The target was the putative HTH-type transcriptional regulator YbaQ.

Target sequence: MLMHNPPHPGEVLRELCLEPLGLTVTAAAEALGVSRKTLSAVLNGKAGISPEMAIRLSIAFDTSAESWMNQQSQYELWHAEQHRNELNVKKLVAA

Starting nanobody, numbered sequentially like the target: EVQLVESGGGVVQPGGSLRLSCVASRIDFSLQWWAWYRQTPGNQRDWLATIFTTGKTLYADSVKGRFTVSRDNAKNTVYLQMNSLRPEDTALYYCRDVNSGYWGQGTLVTVSS

Backbone model:
């Protein structure tokens, strides 16, 4: 099911994981085994969740990696859908 | 649209208990992360508890040990069991589907003698 205008996975990570646990970006990056720059890019919506990052998050916060990848996919699909009419695609399967 | 309907709020005496429910529709409930918040007049919503798809839970220090969040994927429902209620727990309580960003409309809890 396609979500309507879902938050970027970085916003979810900040709101659900960092803020509730009182974690700084530096502390969270250290725990995740990534640079502060890498984590900051995700948190600020400049980068998405890679499969490796999804695994790191699943370990650190006892979440499923699939849920993080789904959030990423839902975000990307919503924004691509806003440009549906610009894709110029011919229908090849009859109704 | 996602629809979230909270229920179970009411008036209760200090030390009492209430169980809040949030029924979700038009969403794949089992794939979502669920959270409870509360809001008093003039203040921002305060996070209380989260339950992940794995069943892992997190709690704010102010409610840890008194509140328990749970989920029933078969009923598309998330619960907040509130025990040892205090007057400062009086608030409008919201559930949230964190992945979609949607909020319910809230259910009022009043703790007074």
């Amino acid at each position: 099911m396609l979500m309507h205008n879902p938050p970027h996975p970085g916003e979810v990570l900040r709101e659900l994981c960092l803020e509730p646990l009182g974690l700084t970006v530096t502390a969270a990056a250290e725990a995740l085994g990534v640079s502060r720059k890498t984590l900051s890019a995700v948190l600020n919506g400049k980068a998405g969740i890679s499969p490796e990052m999804a695994i790191r998050l699943s370990i650190a916060f006892d979440t499923s990696a699939e849920s993080w990848m789904n959030q990423q996919s839902q975000y990307e699909l919503w924004h691509a859908e806003q440009h549906r009419n610009e894709l110029n695609v011919k229908k090849l399967v009859a109704a | 649209e996602v629809q979230l309907v909270e229920s179970g709020g009411g008036v209760v005496q200090p030390g009492g208990s209430l169980r809040l429910s949030c029924v979700a529709s038009r969403i794949d409930f089992s794939l979502q992360w669920w959270a409870w918040y509360r809001q008093t007049p003039g203040n921002q919503r305060d996070w209380l508890a989260t339950i992940f798809t794995t069943g892992k839970t997190l709690y704010a220090d102010s409610v840890k040990g008194r509140f328990t969040v749970s989920r029933d994927n078969a009923k598309n429902t998330v619960y907040l069991q509130m025990n040892s209620l205090r007057p400062e727990d009086t608030a409008l309580y919201y559930c949230r589907d964190v992945n979609s960003g949607y909020w319910g409309q809230g259910t009022l809890v009043t703790v007074s003698s």

All structures and binding effects described here were computed, and none was measured in an experiment.

The first design made the change L31I in the binder's CDR1, where leucine had no steady contact with the target. Under L31I, predicted affinity held about steady. The isoleucine only grazed target N70, probably too little contact to matter, and the starting sequence remained the reference.

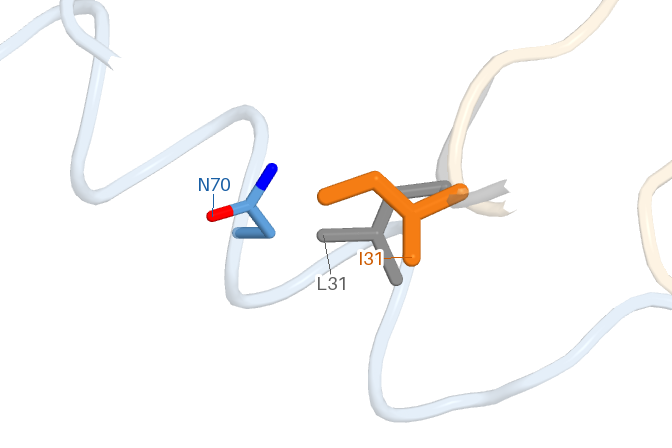
L31I beside target N70, with the old side chain in gray, the new one in orange and target residues in blue. In every panel, a dashed line is a polar contact in that particular model; the text counts only contacts that most of the models share.

Next came L31I/L58H/S100G. Besides the idle L31, this replaced L58 in CDR2, which brushed target L16 and L21, and S100 in CDR3, which lay lightly against target M3, H4, P6 and P7. When it came to this combination, modelled binding got better, and it became the reference.

I31 again grazed target N70, H58 brushed target F61, and G100 kept the serine's neighbours. Binder Y102 gained a hydrogen bond to the backbone of target H4. Glycine's flexibility may have let CDR3 settle against the target's N-terminal loop, but neither S100G nor L58H was tried alone.

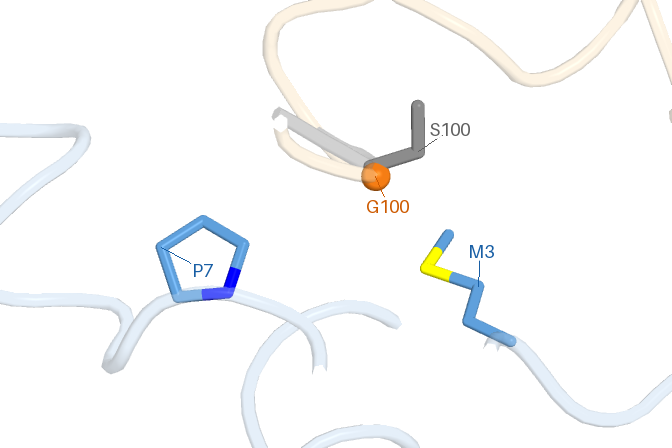
S100G with target M3 and P7.

F52L/R96K/N99A altered a CDR2 phenylalanine that rested on target T63, a CDR3 arginine salt-bridged to target E15, and a CDR3 asparagine hydrogen-bonded to target Q71 through both backbone and side chain. If tested, this design was expected to come out far behind the reference. It had no reliable bound structure. Lysine keeps the charge but lacks arginine's broad hydrogen-bonding tip, alanine has no polar side chain, and leucine offers no flat ring, so any of these might have contributed.

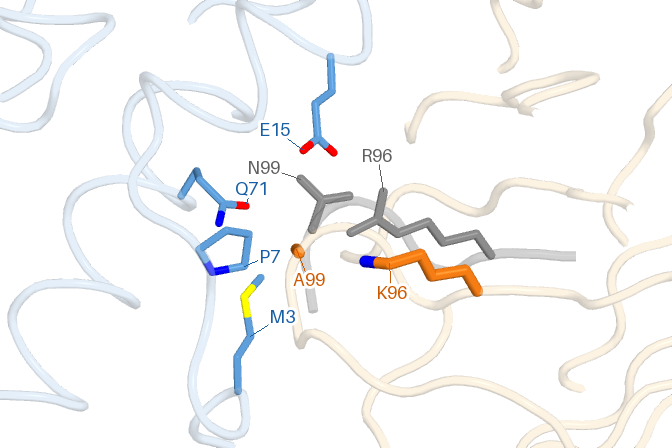
N99A and R96K with target M3, P7, E15 and Q71.

In W33V/K56N/G100W, the CDR1 tryptophan had been nestled against target V12, L16, S67 and W68. K56 in CDR2 had formed a salt bridge with target D62, and G100 had skimmed the N-terminal loop. Under these changes, computed affinity went down sharply, and the binder could not be placed with confidence. Valine would probably leave much of the hydrophobic patch uncovered, while the lost charge and the added bulk at position 100 could also have hurt.

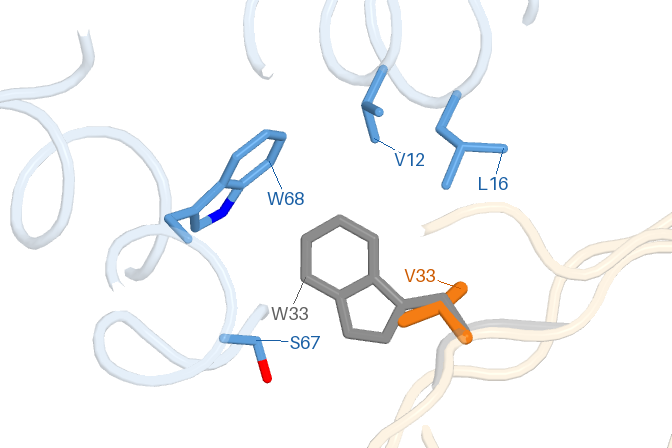
W33V laid onto the earlier design's pose, with target V12, L16, S67 and W68.

V98P changed a CDR3 valine that leaned on target L16. For this change, predicted binding got worse, and the binding mode was uncertain. Proline restricts the backbone, which may have been awkward in this particular reference, but there were no dependable contacts to explain the result.

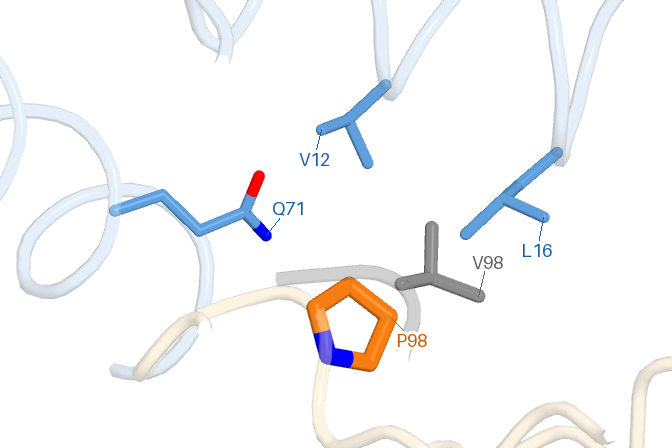
V98P with target V12, L16 and Q71.

Y102F removed the hydroxyl from the CDR3 tyrosine that hydrogen-bonded to the backbone of target H4. The design was predicted to finish behind the reference, and no trustworthy complex emerged. Since phenylalanine keeps the ring, the hydroxyl's bond was the likely missing piece.

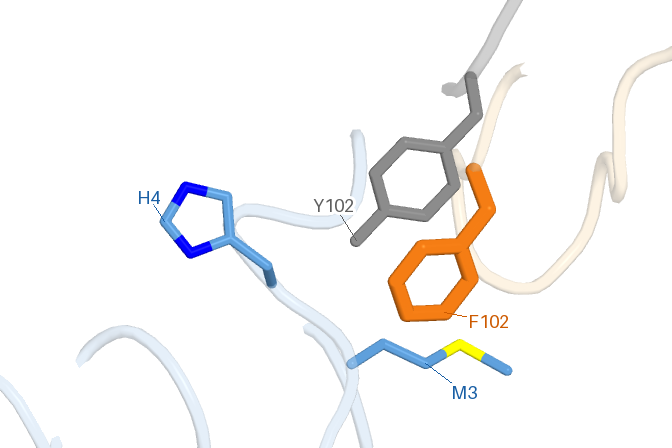
Y102F with target M3 and H4.

Q32I/R96V/N99I replaced a CDR1 glutamine that grazed target M3, together with the CDR3 partners of target E15 and Q71. Under this set, modelled affinity fell steeply, with no well-defined placement. Hydrophobic side chains can supply neither a salt bridge nor side-chain hydrogen bonds, so those polar target residues were probably left poorly matched. The share of each change was unknown.

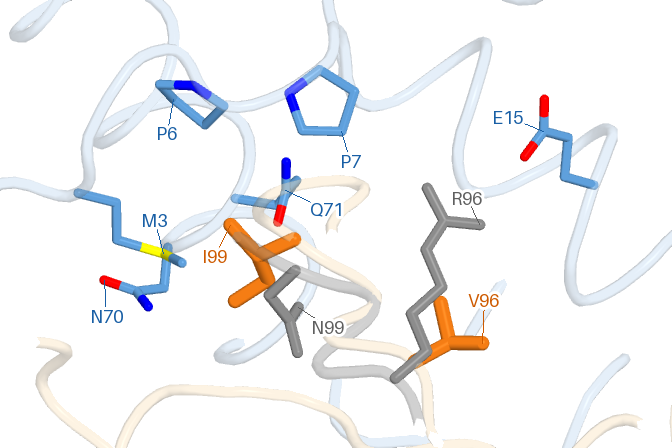
N99I and R96V with target M3, P6, P7, E15, N70 and Q71.

Y102D returned to the tyrosine bonded to the backbone of target H4. With aspartate there, predicted binding got worse and the structure was again uncertain. Aspartate is polar but much shorter. Together with Y102F, this suggested that the position needed a hydroxyl held out at the length of an aromatic ring.

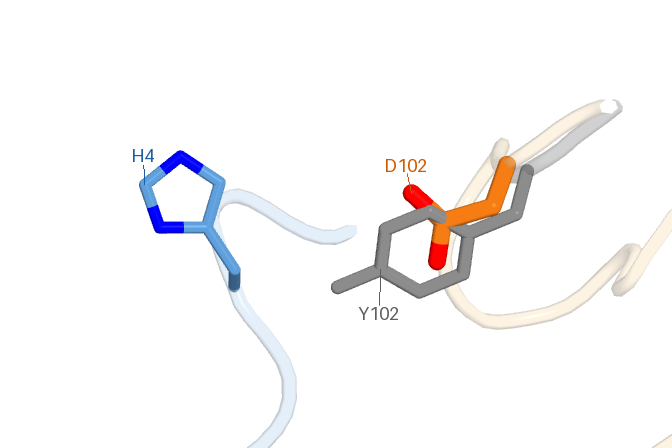
Y102D with target H4.

D28M/T54L/R96H involved D28 in CDR1, marginally in contact with target M1, and T54 in CDR2, close to target D62 and S64, as well as the arginine paired with target E15. If tested, it was expected to land far behind the reference. No convincing bound arrangement was found. Histidine is shorter than arginine and mostly uncharged, so it probably could not maintain the salt bridge. Every design replacing R96 had fared very poorly, though always with other changes alongside.

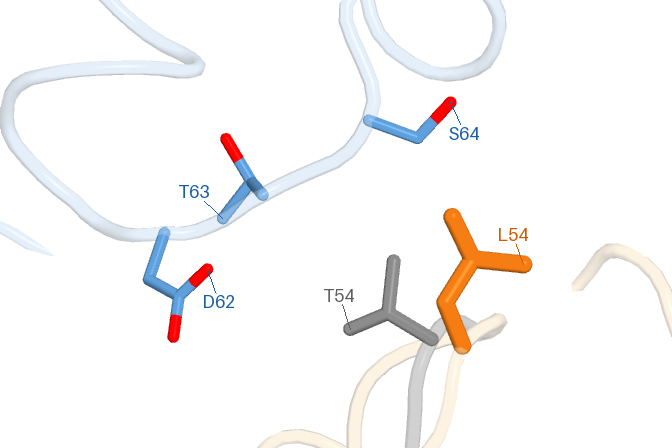
T54L laid onto the earlier design's pose, with target D62, T63 and S64.

Q32E put a negative charge on the CDR1 position that just reached target M3. Under Q32E, computed affinity went down. The glutamate brushed target M3 and N70, and binder V98 added packing against target V12, so the contacts did not explain the decline. One possibility was the cost of partly burying a charge without a partner.

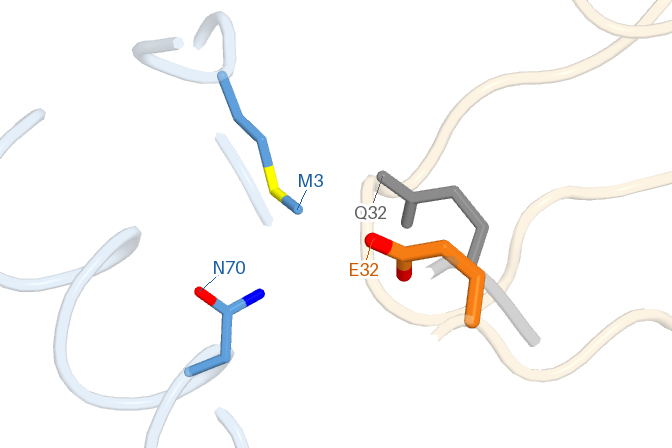
Q32E with target M3 and N70.

I27V/D28S/W33I changed two CDR1 residues on the fringe of target M1, plus the tryptophan covering target V12, L16, S67 and W68. When it came to this trio, modelled binding got worse, and its position on the target was unresolved. W33 had by far the most contact to lose, which made it the leading suspect. Isoleucine is hydrophobic, but it lacks the indole ring's breadth.

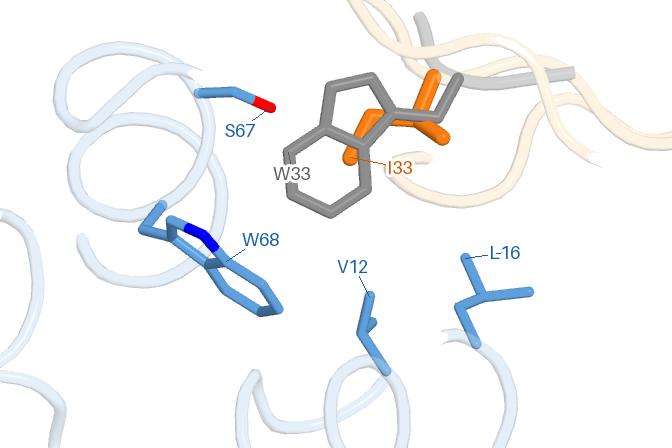
W33I with target V12, L16, S67 and W68.

T53D replaced a CDR2 threonine that hydrogen-bonded to target S67. This design was predicted to come out far ahead of the reference, and it took over that role.

The aspartate kept a bond to target S67 and added bonds to both the backbone and side chain of target S64. Binder I31 also gained a backbone hydrogen bond to target S67, and binder T54 settled against target T63. A carboxylate accepts hydrogen bonds through both oxygens, which likely suited this cluster of serine hydroxyls and exposed backbone, and may have steadied the neighbouring contacts.

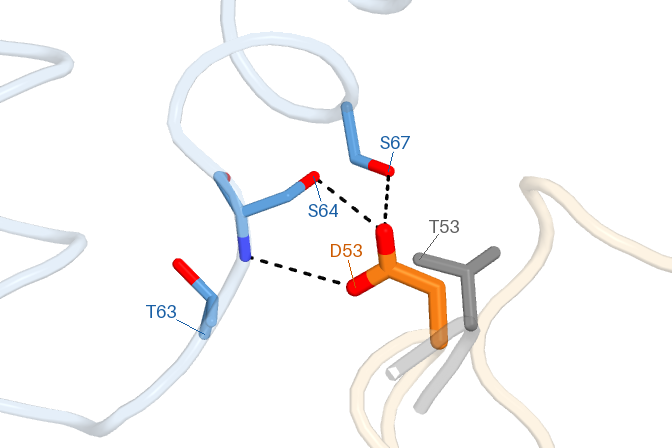
T53D with target T63, S64 and S67.

T50V exchanged a hydroxyl for a methyl group on a CDR2 residue lying against target L16. Under T50V, predicted affinity went up, and the change was carried forward. The valine itself touched the leucine only lightly, but binder W47 in the framework now pressed against it, while binder N99 lost its backbone bond to target Q71. Removing a polar group from a hydrophobic neighbourhood probably helped more than any direct contact did.

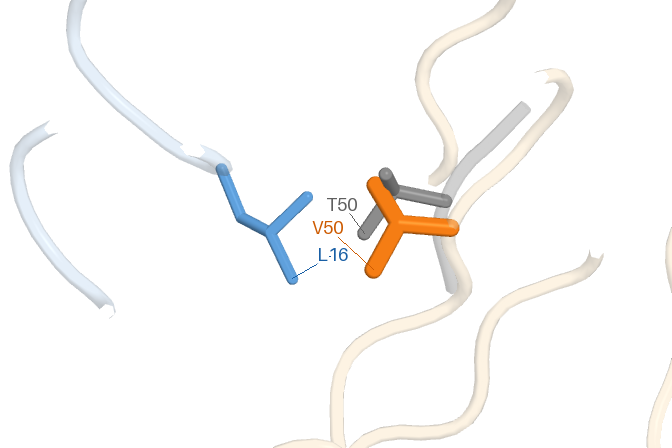
T50V with target L16.

R26E reversed the charge of a CDR1 residue that had only slight contact with target M1. Here, modelled binding stayed about where it was, and the reference was kept. Glutamate made the same faint contact, suggesting that the sign of the charge mattered little at this edge.

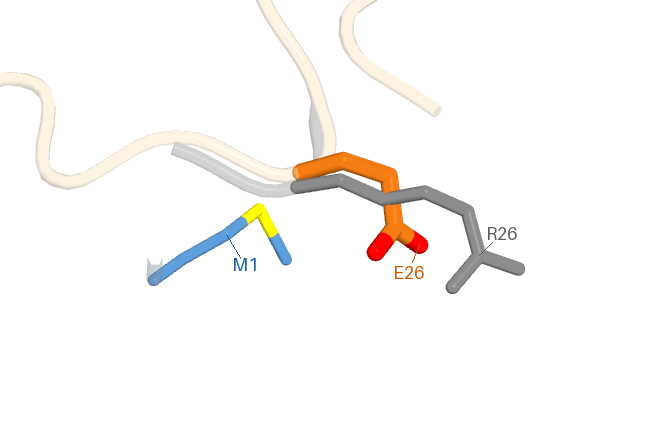
R26E with target M1.

R26Y/W34M/V98P changed that same arginine near target M1, a CDR1 tryptophan with no steady target contact, and the CDR3 valine, which by now rested on target V12 and L16. The design was expected to come out ahead, and it became the reference.

Y26 packed against target M1, a plausible pairing of an aromatic ring with methionine. M34 made no steady contact, and P98 lay against target L16. Binder Q32 gained a hydrogen bond to target N70, while binder W33 gained packing on target L16 and lost it on S67. V98P alone had lowered predicted binding in an earlier reference, so either its effect depended on its surroundings or the other changes outweighed it.

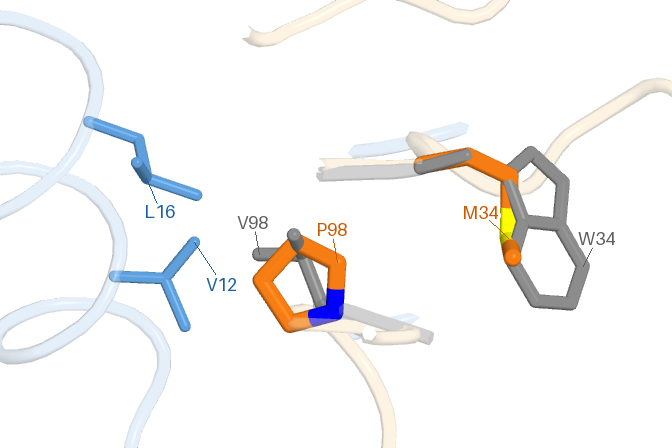
V98P and W34M with target V12 and L16.

Q32L/W33S/K56M replaced the glutamine bonded to target N70 and the lysine resting on target D62. It also replaced the tryptophan that spanned target V12, L16, C17, T63 and W68 and hydrogen-bonded to S67. Under these changes, computed affinity dropped sharply, and they were not kept.

L32 only grazed target M3, S33 retained just target L16, and M56 still lay against target D62. Elsewhere, binder F52 picked up target L16 as binder W47 lost it, among other shifts. The missing indole was the likeliest cause, consistent with the other designs that shrank W33, although none isolated it.

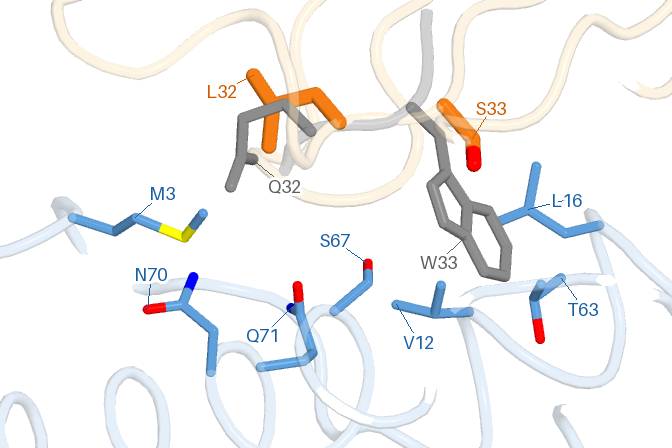
W33S and Q32L with target M3, V12, L16, T63, S67, N70 and Q71.

The best design overall carried R26Y/L31I/W34M/T50V/T53D/L58H/V98P/S100G. It was predicted to bind far better than the start, with a confidently modelled interface.

Final sequence: EVQLVESGGGVVQPGGSLRLSCVASYIDFSIQWMAWYRQTPGNQRDWLAVIFDTGKTHYADSVKGRFTVSRDNAKNTVYLQMNSLRPEDTALYYCRDPNGGYWGQGTLVTVSS

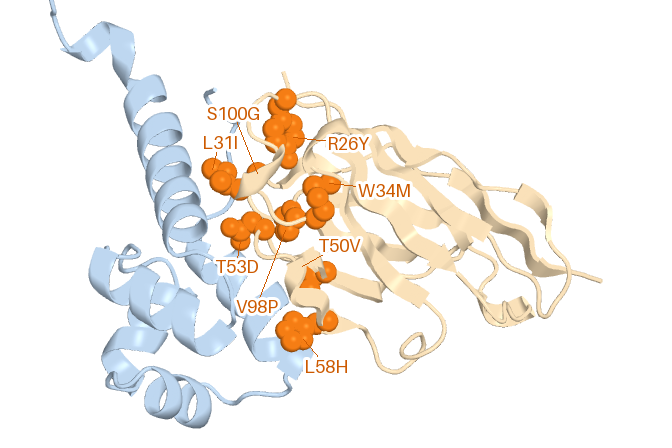
The final complex, with the target in pale blue, the binder in pale orange and side chains that differ from the start as orange spheres.

The predictions favored a binder that covered the target's helical hydrophobic patch around V12, L16 and W68 with a large aromatic side chain, W33, supported by nonpolar W47, V50 and P98. Along the target's D62 to S67 stretch, they favored a short carboxylate at binder position 53, with F52, T54 and K56 packed alongside. The other polar anchors were binder R96 for target E15, Q32 for target N70, N99 for target Q71 and the Y102 hydroxyl for the backbone of target H4.

The clearest single changes were aspartate at binder position 53 and valine at 50, while position 26 accepted either charge and held tyrosine in the best design. The predictions argued against glutamate at 32 and against phenylalanine or aspartate at 102. On the less direct evidence of combined changes, they also argued against shrinking W33 or replacing R96 and N99.